Engineer: The target is the HPr-rel-A system PqqD family protein from Pseudomonadota.
Target sequence: MALPRFSALPASALKRVSLGGLEAIYHVPSGITHLLAEPVPDLLDALAQLPPGESVTPAQVLALVAERFDIVGDEPGEAPEAVVAERLAELGALGLVVIARDA
Starting binder: SIKYNYEIETVGSVKINGKEYYAAIAPYEEDPDSYYVGIFDEDGYEVVKPNGNEAVVKDKDEAIRIAEELAKIFKEWFSQ

Predicted structure:
């Protein structure tokens, strides 16, 4: 079973506004507004910095953000990679990131 | 869902295509110094909600400010 990889939506597909402690995101294709908490905005930023078409695993995303932030899960002792993987999967389910499955 | 001893506190509203939407905050049960932020339609259904994590802010005045700004942004985006 191959691990999922993630990549950013095209920049034109999202509008993002920081509200301080939260971030509002508009998914242009669906017209749905989402309200996102840390660390999700940072995960989206990390994916957006990748070359177009590049997809990465949750471990690779963690490496990109861990230089700047500590990733803290919902439970004490939860592994940072697992937190990132869960948040990325949730974003994929909402259509806010692309889940890549290489053939 | 928001529940328990506090009434949902409406902090603003916006009208979009003849329908009213309400920006609101509510105390967070697990940390009473924290507040939920959301937008609700006329029927009480939440139309902007956090994903995966609770949209919770640790200061009531900040929660009110965010809710007010969210209502404005929601109207701008939803109206386009």
């Amino acid at each position: 079973m191959a691990l999922p990889r993630f990549s950013a939506l095209p920049a034109s597909a999202l509008k993002r506004v920081s509200l301080g402690g939260l971030e509002a995101i508009y998914h242009v294709p669906s017209g749905i507004t989402h309200l996102l908490a840390e660390p999700v905005p940072d995960l989206l930023d990390a994916l957006a910095q990748l070359p177009p078409g590049e997809s990465v695993t949750p471990a690779q995303v963690l490496a990109l953000v861990a230089e700047r932030f500590d990733i803290v899960g919902d439970e004490p002792g939860e592994a940072p990679e697992a937190v990132v993987a869960e948040r990325l999967a949730e974003l994929g389910a909402l259509g806010l990131v692309v889940i890549a499955r290489d053939a | 869902s928001i529940k328990y001893n506090y009434e949902i506190e409406t902090v603003g509203s916006v009208k979009i295509n003849g329908k009213e939407y309400y920006a609101a905050i509510a105390p967070y049960e697990e940390d009473p110094d924290s507040y939920y932020v959301g937008i609700f339609d006329e029927d009480g259904y939440e139309v902007v909600k956090p994903n995966g994590n609770e949209a919770v802010v640790k200061d009531k005045d900040e929660a009110i400010r965010i809710a007010e700004e969210l209502a404005k942004i929601f109207k701008e985006w939803f109206s386009q």
Structures and outcomes here are computed, not measured: each effect comes from setting a structure prediction model's interface scores for a variant against those for the template, the best design so far. The first variant is p.Ala55Leu, in a binder loop. How does it fare?

Analyst: Predicted binding is far weaker, so the template stays as it is. Ala55 packs against target Leu22 and Leu35, while the leucine variant has no pose the model trusts. Leucine is greasy too, so its extra bulk is the likelier problem.

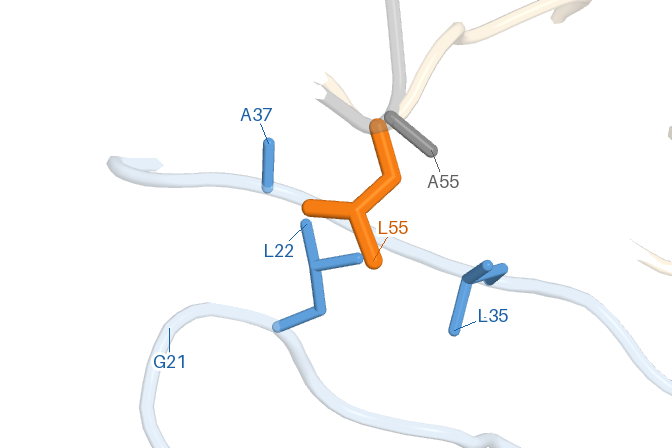
p.Ala55Leu laid onto the earlier design's pose, with the old side chain gray, the new one orange and target residues Gly21, Leu22, Leu35 and Ala37 blue. The close-ups each come from a single predicted structure, whose polar contacts are dashed; only those that persist from model to model count as bonds in the text.

Engineer: Next is p.Ala55Arg + p.Leu70Ala, one edit in the same loop and one on the helix.

Analyst: The predicted effect is strongly negative, and neither edit is kept. Both original residues pack on target Leu35, Ala55 also touching Leu22 and Leu70 also touching Leu19. The model finds no reliable placement for the pair. Perhaps a long charged side chain and a shortened greasy one both suit this nonpolar patch poorly, but the two effects can't be separated.

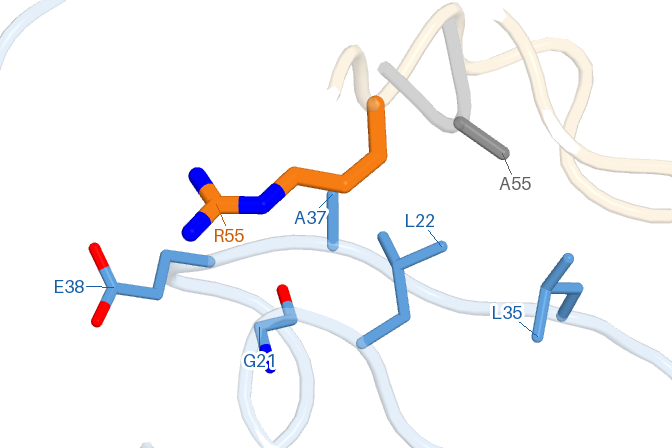
p.Ala55Arg laid onto the earlier design's pose, near target residues Gly21, Leu22, Leu35, Ala37 and Glu38.

Engineer: What about p.Lys49Ala + p.Ile66Tyr, again loop plus helix?

Analyst: This variant is predicted to impair binding severely, and the template is unchanged. Lys49 only grazes target His34 and Leu35, whereas Ile66 packs on target Leu19. With both replaced, the binding pose is no longer dependable. Tyrosine's larger, partly polar side chain may fit badly beside Leu19, though the pair leaves that unproven.

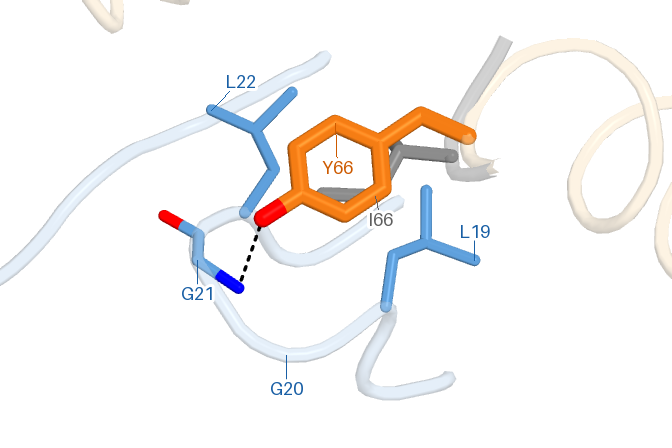
p.Ile66Tyr near target residues Leu19, Gly20, Gly21 and Leu22.

Engineer: Then p.Glu62Pro + p.Leu70Ile, both on the helix.

Analyst: Computed binding goes down by a wide margin, and both edits are dropped. Glu62 lies lightly against target Leu19, Gly20 and Gly21, and Leu70 packs on Leu19 and Leu35. Confidence in the pose is lost. Proline generally disrupts helices, so it is a plausible culprit, but the leucine-to-isoleucine swap can't be cleared.

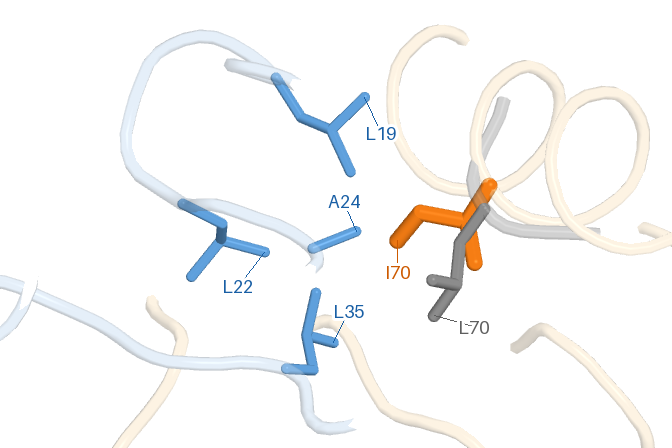
p.Leu70Ile near target residues Leu19, Leu22, Ala24 and Leu35.

Engineer: And p.Leu70Arg + p.Phe78Tyr, on the same helix?

Analyst: Predicted binding is much weaker, so the template carries on unaltered. Leu70 fills the space against target Leu19 and Leu35, while Phe78 has no lasting target contact to lose. No credible pose emerges for the variant. A likely reason is the charge that arginine brings to a greasy patch, although tyrosine came along with it.

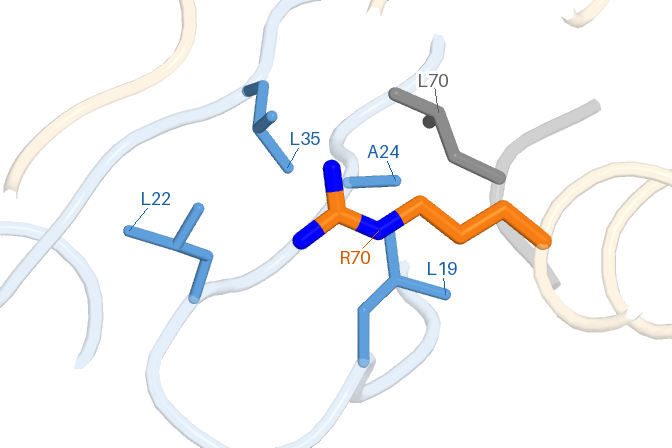
p.Leu70Arg near target residues Leu19, Leu22, Ala24 and Leu35.

Engineer: Now p.Glu54Arg + p.Val57Gly, both in the loop.

Analyst: The predicted effect is negative, plainly so, and neither edit is adopted. Arg54 touches target Leu22 and Ala37 only lightly, much as Glu54 touched Ala37. Gly57 gives up valine's packing on Leu22. Binder Val56 picks up that contact, but Val37 loses it, Ala55 leaves target Leu35 and Asn53 loses its hydrogen bond to target Arg87. Glycine's lack of a side chain may explain part of this; the share due to arginine is unknown.

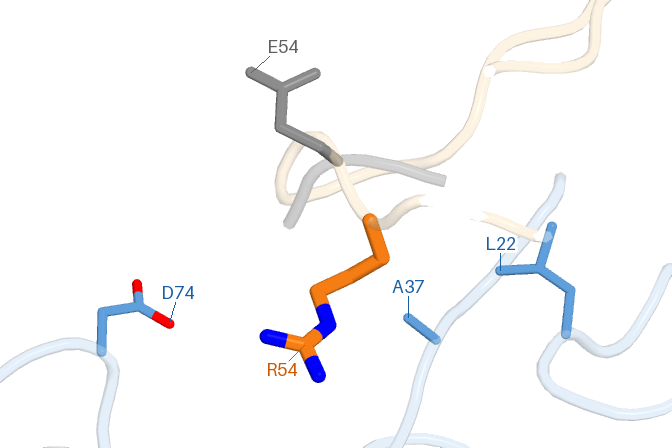
p.Glu54Arg near target residues Leu22, Ala37 and Asp74.

Engineer: Next, p.Asn51Val, a single loop edit.

Analyst: Predicted binding is stronger, and Val51 joins the template. Asn51 packed on target Leu36 and Leu94. Val51 keeps both, adds His34 and Leu91, and pairs backbone to backbone with target Leu35. Gly52's backbone also gains a hydrogen bond to target Glu90. Valine probably suits these mostly greasy neighbors better than polar asparagine.

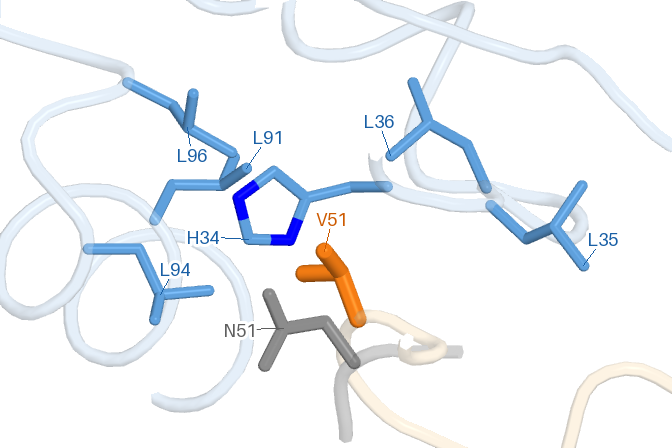
p.Asn51Val near target residues His34, Leu35, Leu36, Leu91, Leu94 and Leu96.

Engineer: With Val51 in place, what does p.Val37Trp + p.Leu70Val do, on a strand and the helix?

Analyst: It is predicted to diminish binding drastically, and the template keeps its original residues. Val37 packs on target Leu22, and Leu70 on Leu19 and Leu35. The variant's pose can't be trusted. Tryptophan's much greater size may be hard to accommodate, but valine at 70 could also contribute.

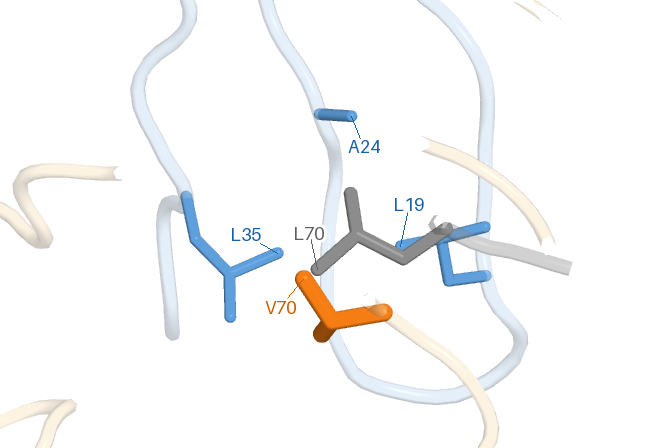
p.Leu70Val near target residues Leu19, Ala24 and Leu35.

Engineer: And p.Val48Glu + p.Ile66Leu, loop and helix?

Analyst: Computed binding goes far down; both edits are rejected. Val48 packs on target Thr33, His34 and Leu35, and Ile66 on Leu19. Once both change, the model commits to no pose. Swapping a greasy side chain for a charged one at 48 is the more drastic change and so the likelier cause, without being isolated.

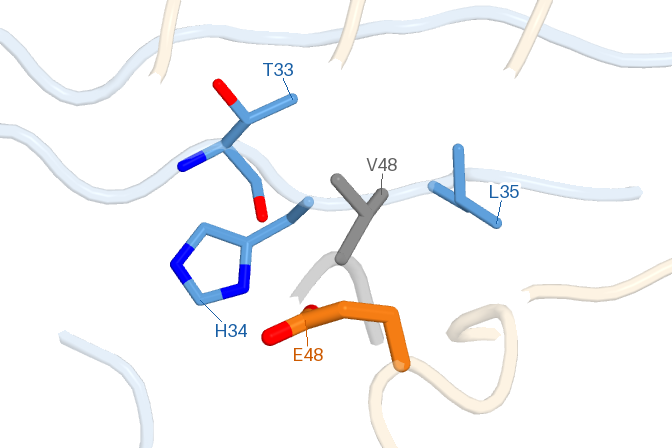
p.Val48Glu near target residues Thr33, His34 and Leu35.

Engineer: Then p.Ile73Thr by itself, on the helix.

Analyst: Predicted binding is weaker, and Ile73 stays. Thr73 still packs on target Val17, as isoleucine did. Ile66 even gains Gly21 and Leu22, and Phe78 gains Tyr26, while Gly52 loses its backbone hydrogen bond to Glu90. These contacts don't clearly account for the drop.

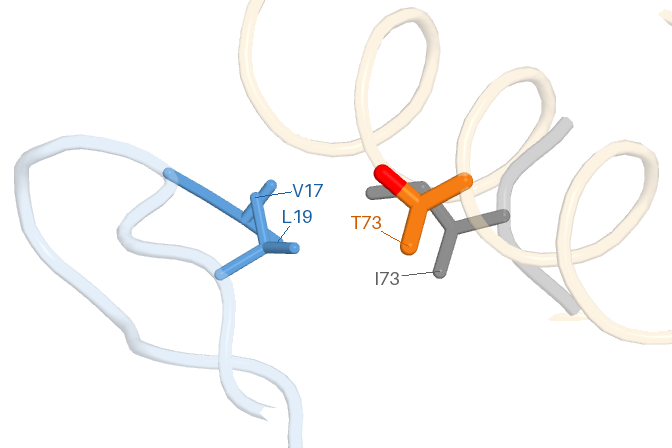
p.Ile73Thr near target residues Val17 and Leu19.

Engineer: How about p.Val47Gly, in the loop?

Analyst: Predicted binding is essentially unchanged, so the edit isn't carried forward. Both valine and glycine come only marginally close to target Thr33. The side chain at 47 apparently has little to do with the target.

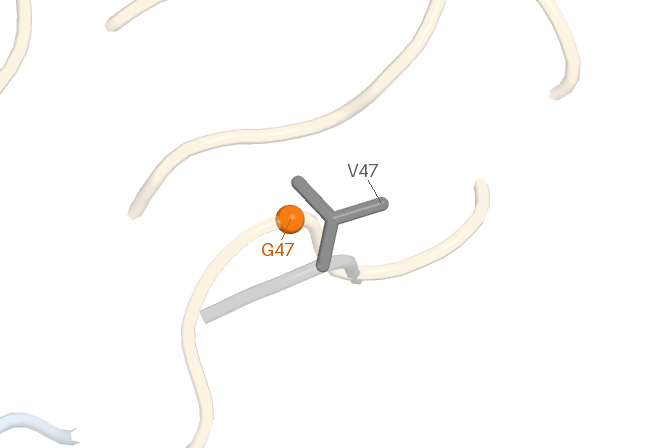
p.Val47Gly, with no target residue close enough to be drawn.

Engineer: And p.Asn53Ser, a little further along that loop?

Analyst: The predicted effect is neutral, and Asn53 remains. In the current template it hydrogen-bonds to target Asp74; Ser53 holds no steady contact. That polar link seems to contribute little on balance.

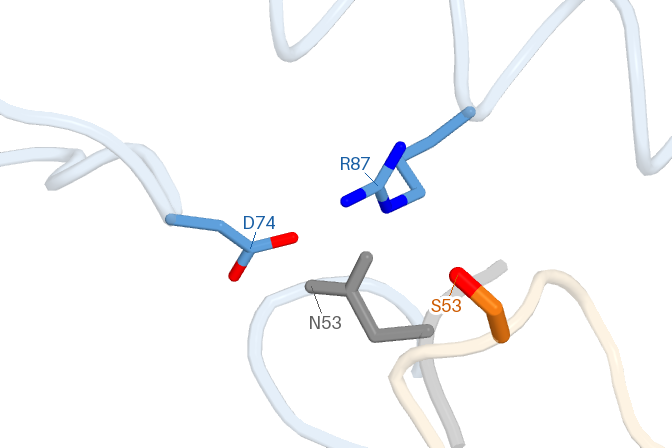
p.Asn53Ser near target residues Asp74 and Arg87.

Engineer: Next is p.Glu62Gln, back on the helix.

Analyst: Computed binding holds level, and the template retains Glu62. The glutamate side chain hydrogen-bonds to the backbone of target Gly21; glutamine does the same with Gly20. Ile66 gains Leu22 while Val48 loses Leu35. Since either side chain can make such a bond, the negative charge seems unnecessary here.

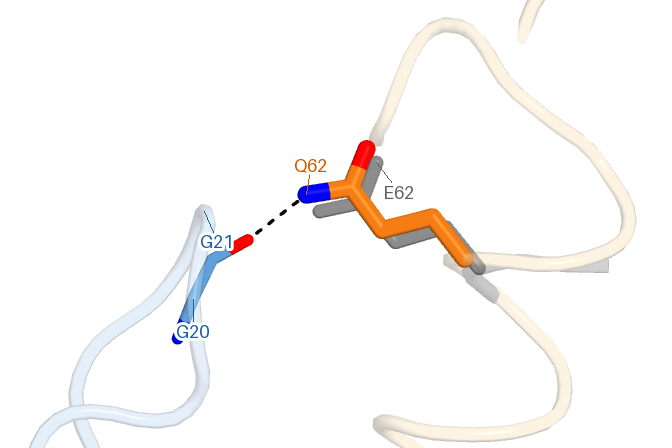
p.Glu62Gln near target residues Gly20 and Gly21.

Engineer: Now p.Ile73Thr + p.Phe78His, both on the helix.

Analyst: This variant is predicted to boost binding, and both edits enter the template. Thr73 rests lightly near target Val17 and Leu19. Phe78 had no steady contact, but His78 packs on target Tyr26 and hydrogen-bonds to Thr33. Ile66 also gains Gly21, and Phe74 gains Thr33. As threonine alone scored worse, histidine appears to make the difference in its company, plausibly by being both aromatic and polar.

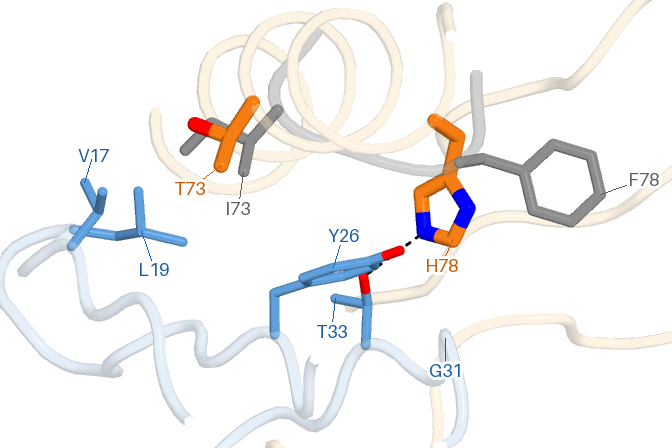
p.Ile73Thr + p.Phe78His near target residues Val17, Leu19, Tyr26, Gly31 and Thr33.

Engineer: What if those positions are partly reversed, with p.Val51Asn + p.His78Phe?

Analyst: Predicted binding is far weaker, so Val51 and His78 both stay. Asn51 keeps target Leu36 and Leu94 but loses His34, Val40, Leu91 and the backbone pairing with Leu35. Phe78 still packs on Tyr26 without the hydrogen bond to Thr33. Nearby, Val48 and Lys49 lose contacts with His34, and Ala55 leaves Leu35. Poorer greasy packing at 51 probably matters, but the two reversals share the blame.

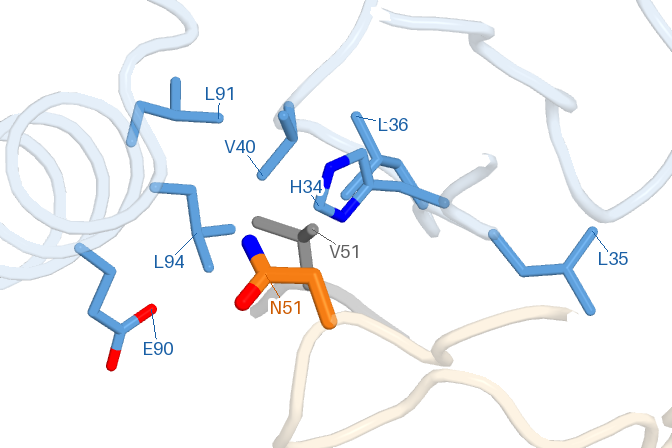
p.Val51Asn near target residues His34, Leu35, Leu36, Val40, Glu90, Leu91 and Leu94.

Engineer: Next, p.Ala55Val + p.Glu69Arg, loop and helix.

Analyst: The predicted effect is positive, and both edits are carried forward. Ala55 packed on target Leu35; Val55 covers Leu22, Leu35 and Ala37. Glu69 merely skimmed Leu19, whereas Arg69 packs on it and its side chain hydrogen-bonds to that residue's backbone, a bond Arg65 gives up. Valine's modest extra greasy surface may help where leucine's larger bulk did not, though the gain belongs to the pair.

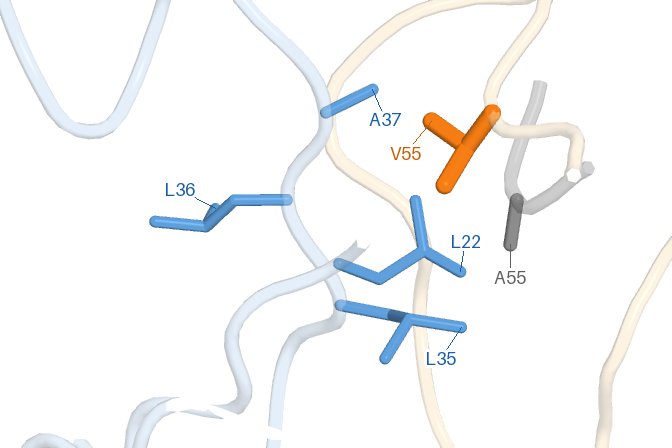
p.Ala55Val near target residues Leu22, Leu35, Leu36 and Ala37.

Engineer: With those in, how does p.Lys49Ser do in the loop?

Analyst: Computed binding barely moves, and Lys49 is kept. Ser49 preserves the backbone hydrogen bonds to target Thr33, His34 and Leu35 and the packing on His34, losing only lysine's contact with Leu94. The backbone probably matters more than the side chain here.

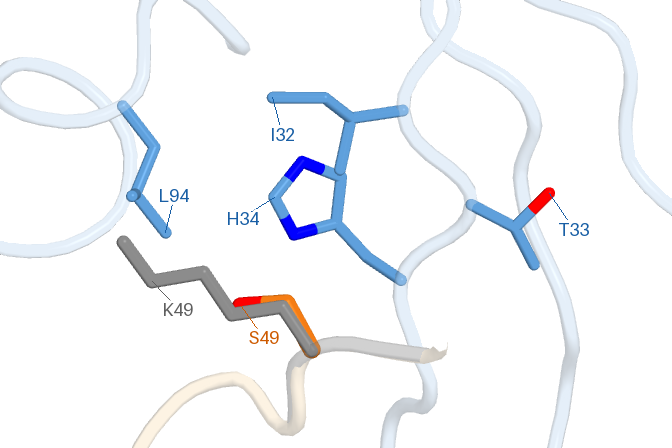
p.Lys49Ser near target residues Ile32, Thr33, His34 and Leu94.

Engineer: And p.Val48Glu + p.Glu54Asp, two loop edits?

Analyst: It is predicted to impair binding badly, and the template is left alone. Val48 packs on target Thr33 and His34; Glu48 shifts to Thr33 and Leu35. Glu54 sits near the like-charged target Asp74, and Asp54 only brushes Asp74 and Ala37. Val51 trades Leu94 for Val40 and Glu90, and Val55 loses Ala37. A charge at 48 may again be poorly suited, but the aspartate edit is tangled up with it.

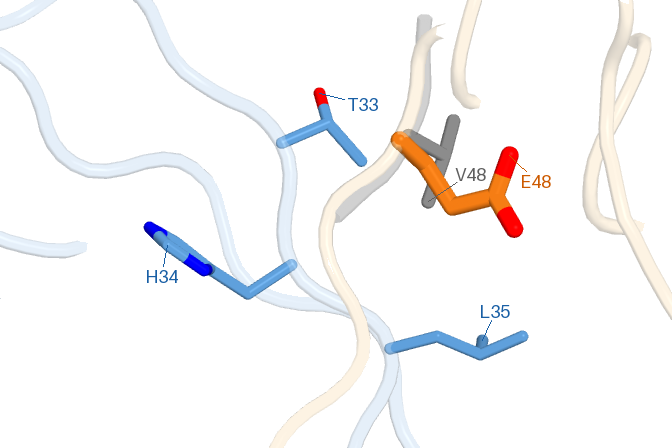
p.Val48Glu near target residues Thr33, His34 and Leu35.

Engineer: Which design stands as the overall best?

Analyst: The template carrying p.Asn51Val + p.Ala55Val + p.Glu69Arg + p.Ile73Thr + p.Phe78His. Its predicted binding is far stronger than the starting design's, and its modelled interface is confident.
Final binder: SIKYNYEIETVGSVKINGKEYYAAIAPYEEDPDSYYVGIFDEDGYEVVKPVGNEVVVKDKDEAIRIAERLAKTFKEWHSQ

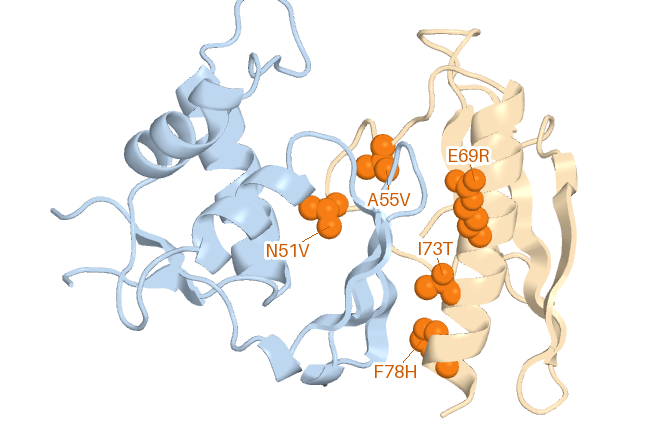
The whole final complex, target pale blue and binder pale orange, with the side chains that differ from the start as orange spheres.

Engineer: So what does this target want from a binder?

Analyst: The predictions favor a greasy helix face and a loop that pairs with the target's backbone. On the helix, Trp77 spans target Lys15, Val17, Ala24, Ile25, Tyr26 and Thr33; it was never varied, so its importance is inferred from contacts alone. Ile66 and Leu70 cover the Leu19 area, and every variant replacing either scored far worse, though always alongside another edit. Position 62 accepts glutamate or glutamine, and Arg69 offers a polar reach to Leu19's backbone. At 78, histidine suits Tyr26 and Thr33 when threonine is at 73; threonine there without it is disfavored.

In the loop, position 51 wants valine rather than asparagine, against His34, Leu36, Leu91 and Leu94. Position 55 wants something small to medium: valine did well in a pair, while leucine alone did badly. Val48 is best left greasy, since both variants with glutamate there fell sharply, each with a second edit. Positions 47, 49 and 53 tolerate the changes tried. Losing Val57's side chain looks risky but is unproven, and whether Glu54 should stay so near Asp74 remains open, because neither replacement was tested alone.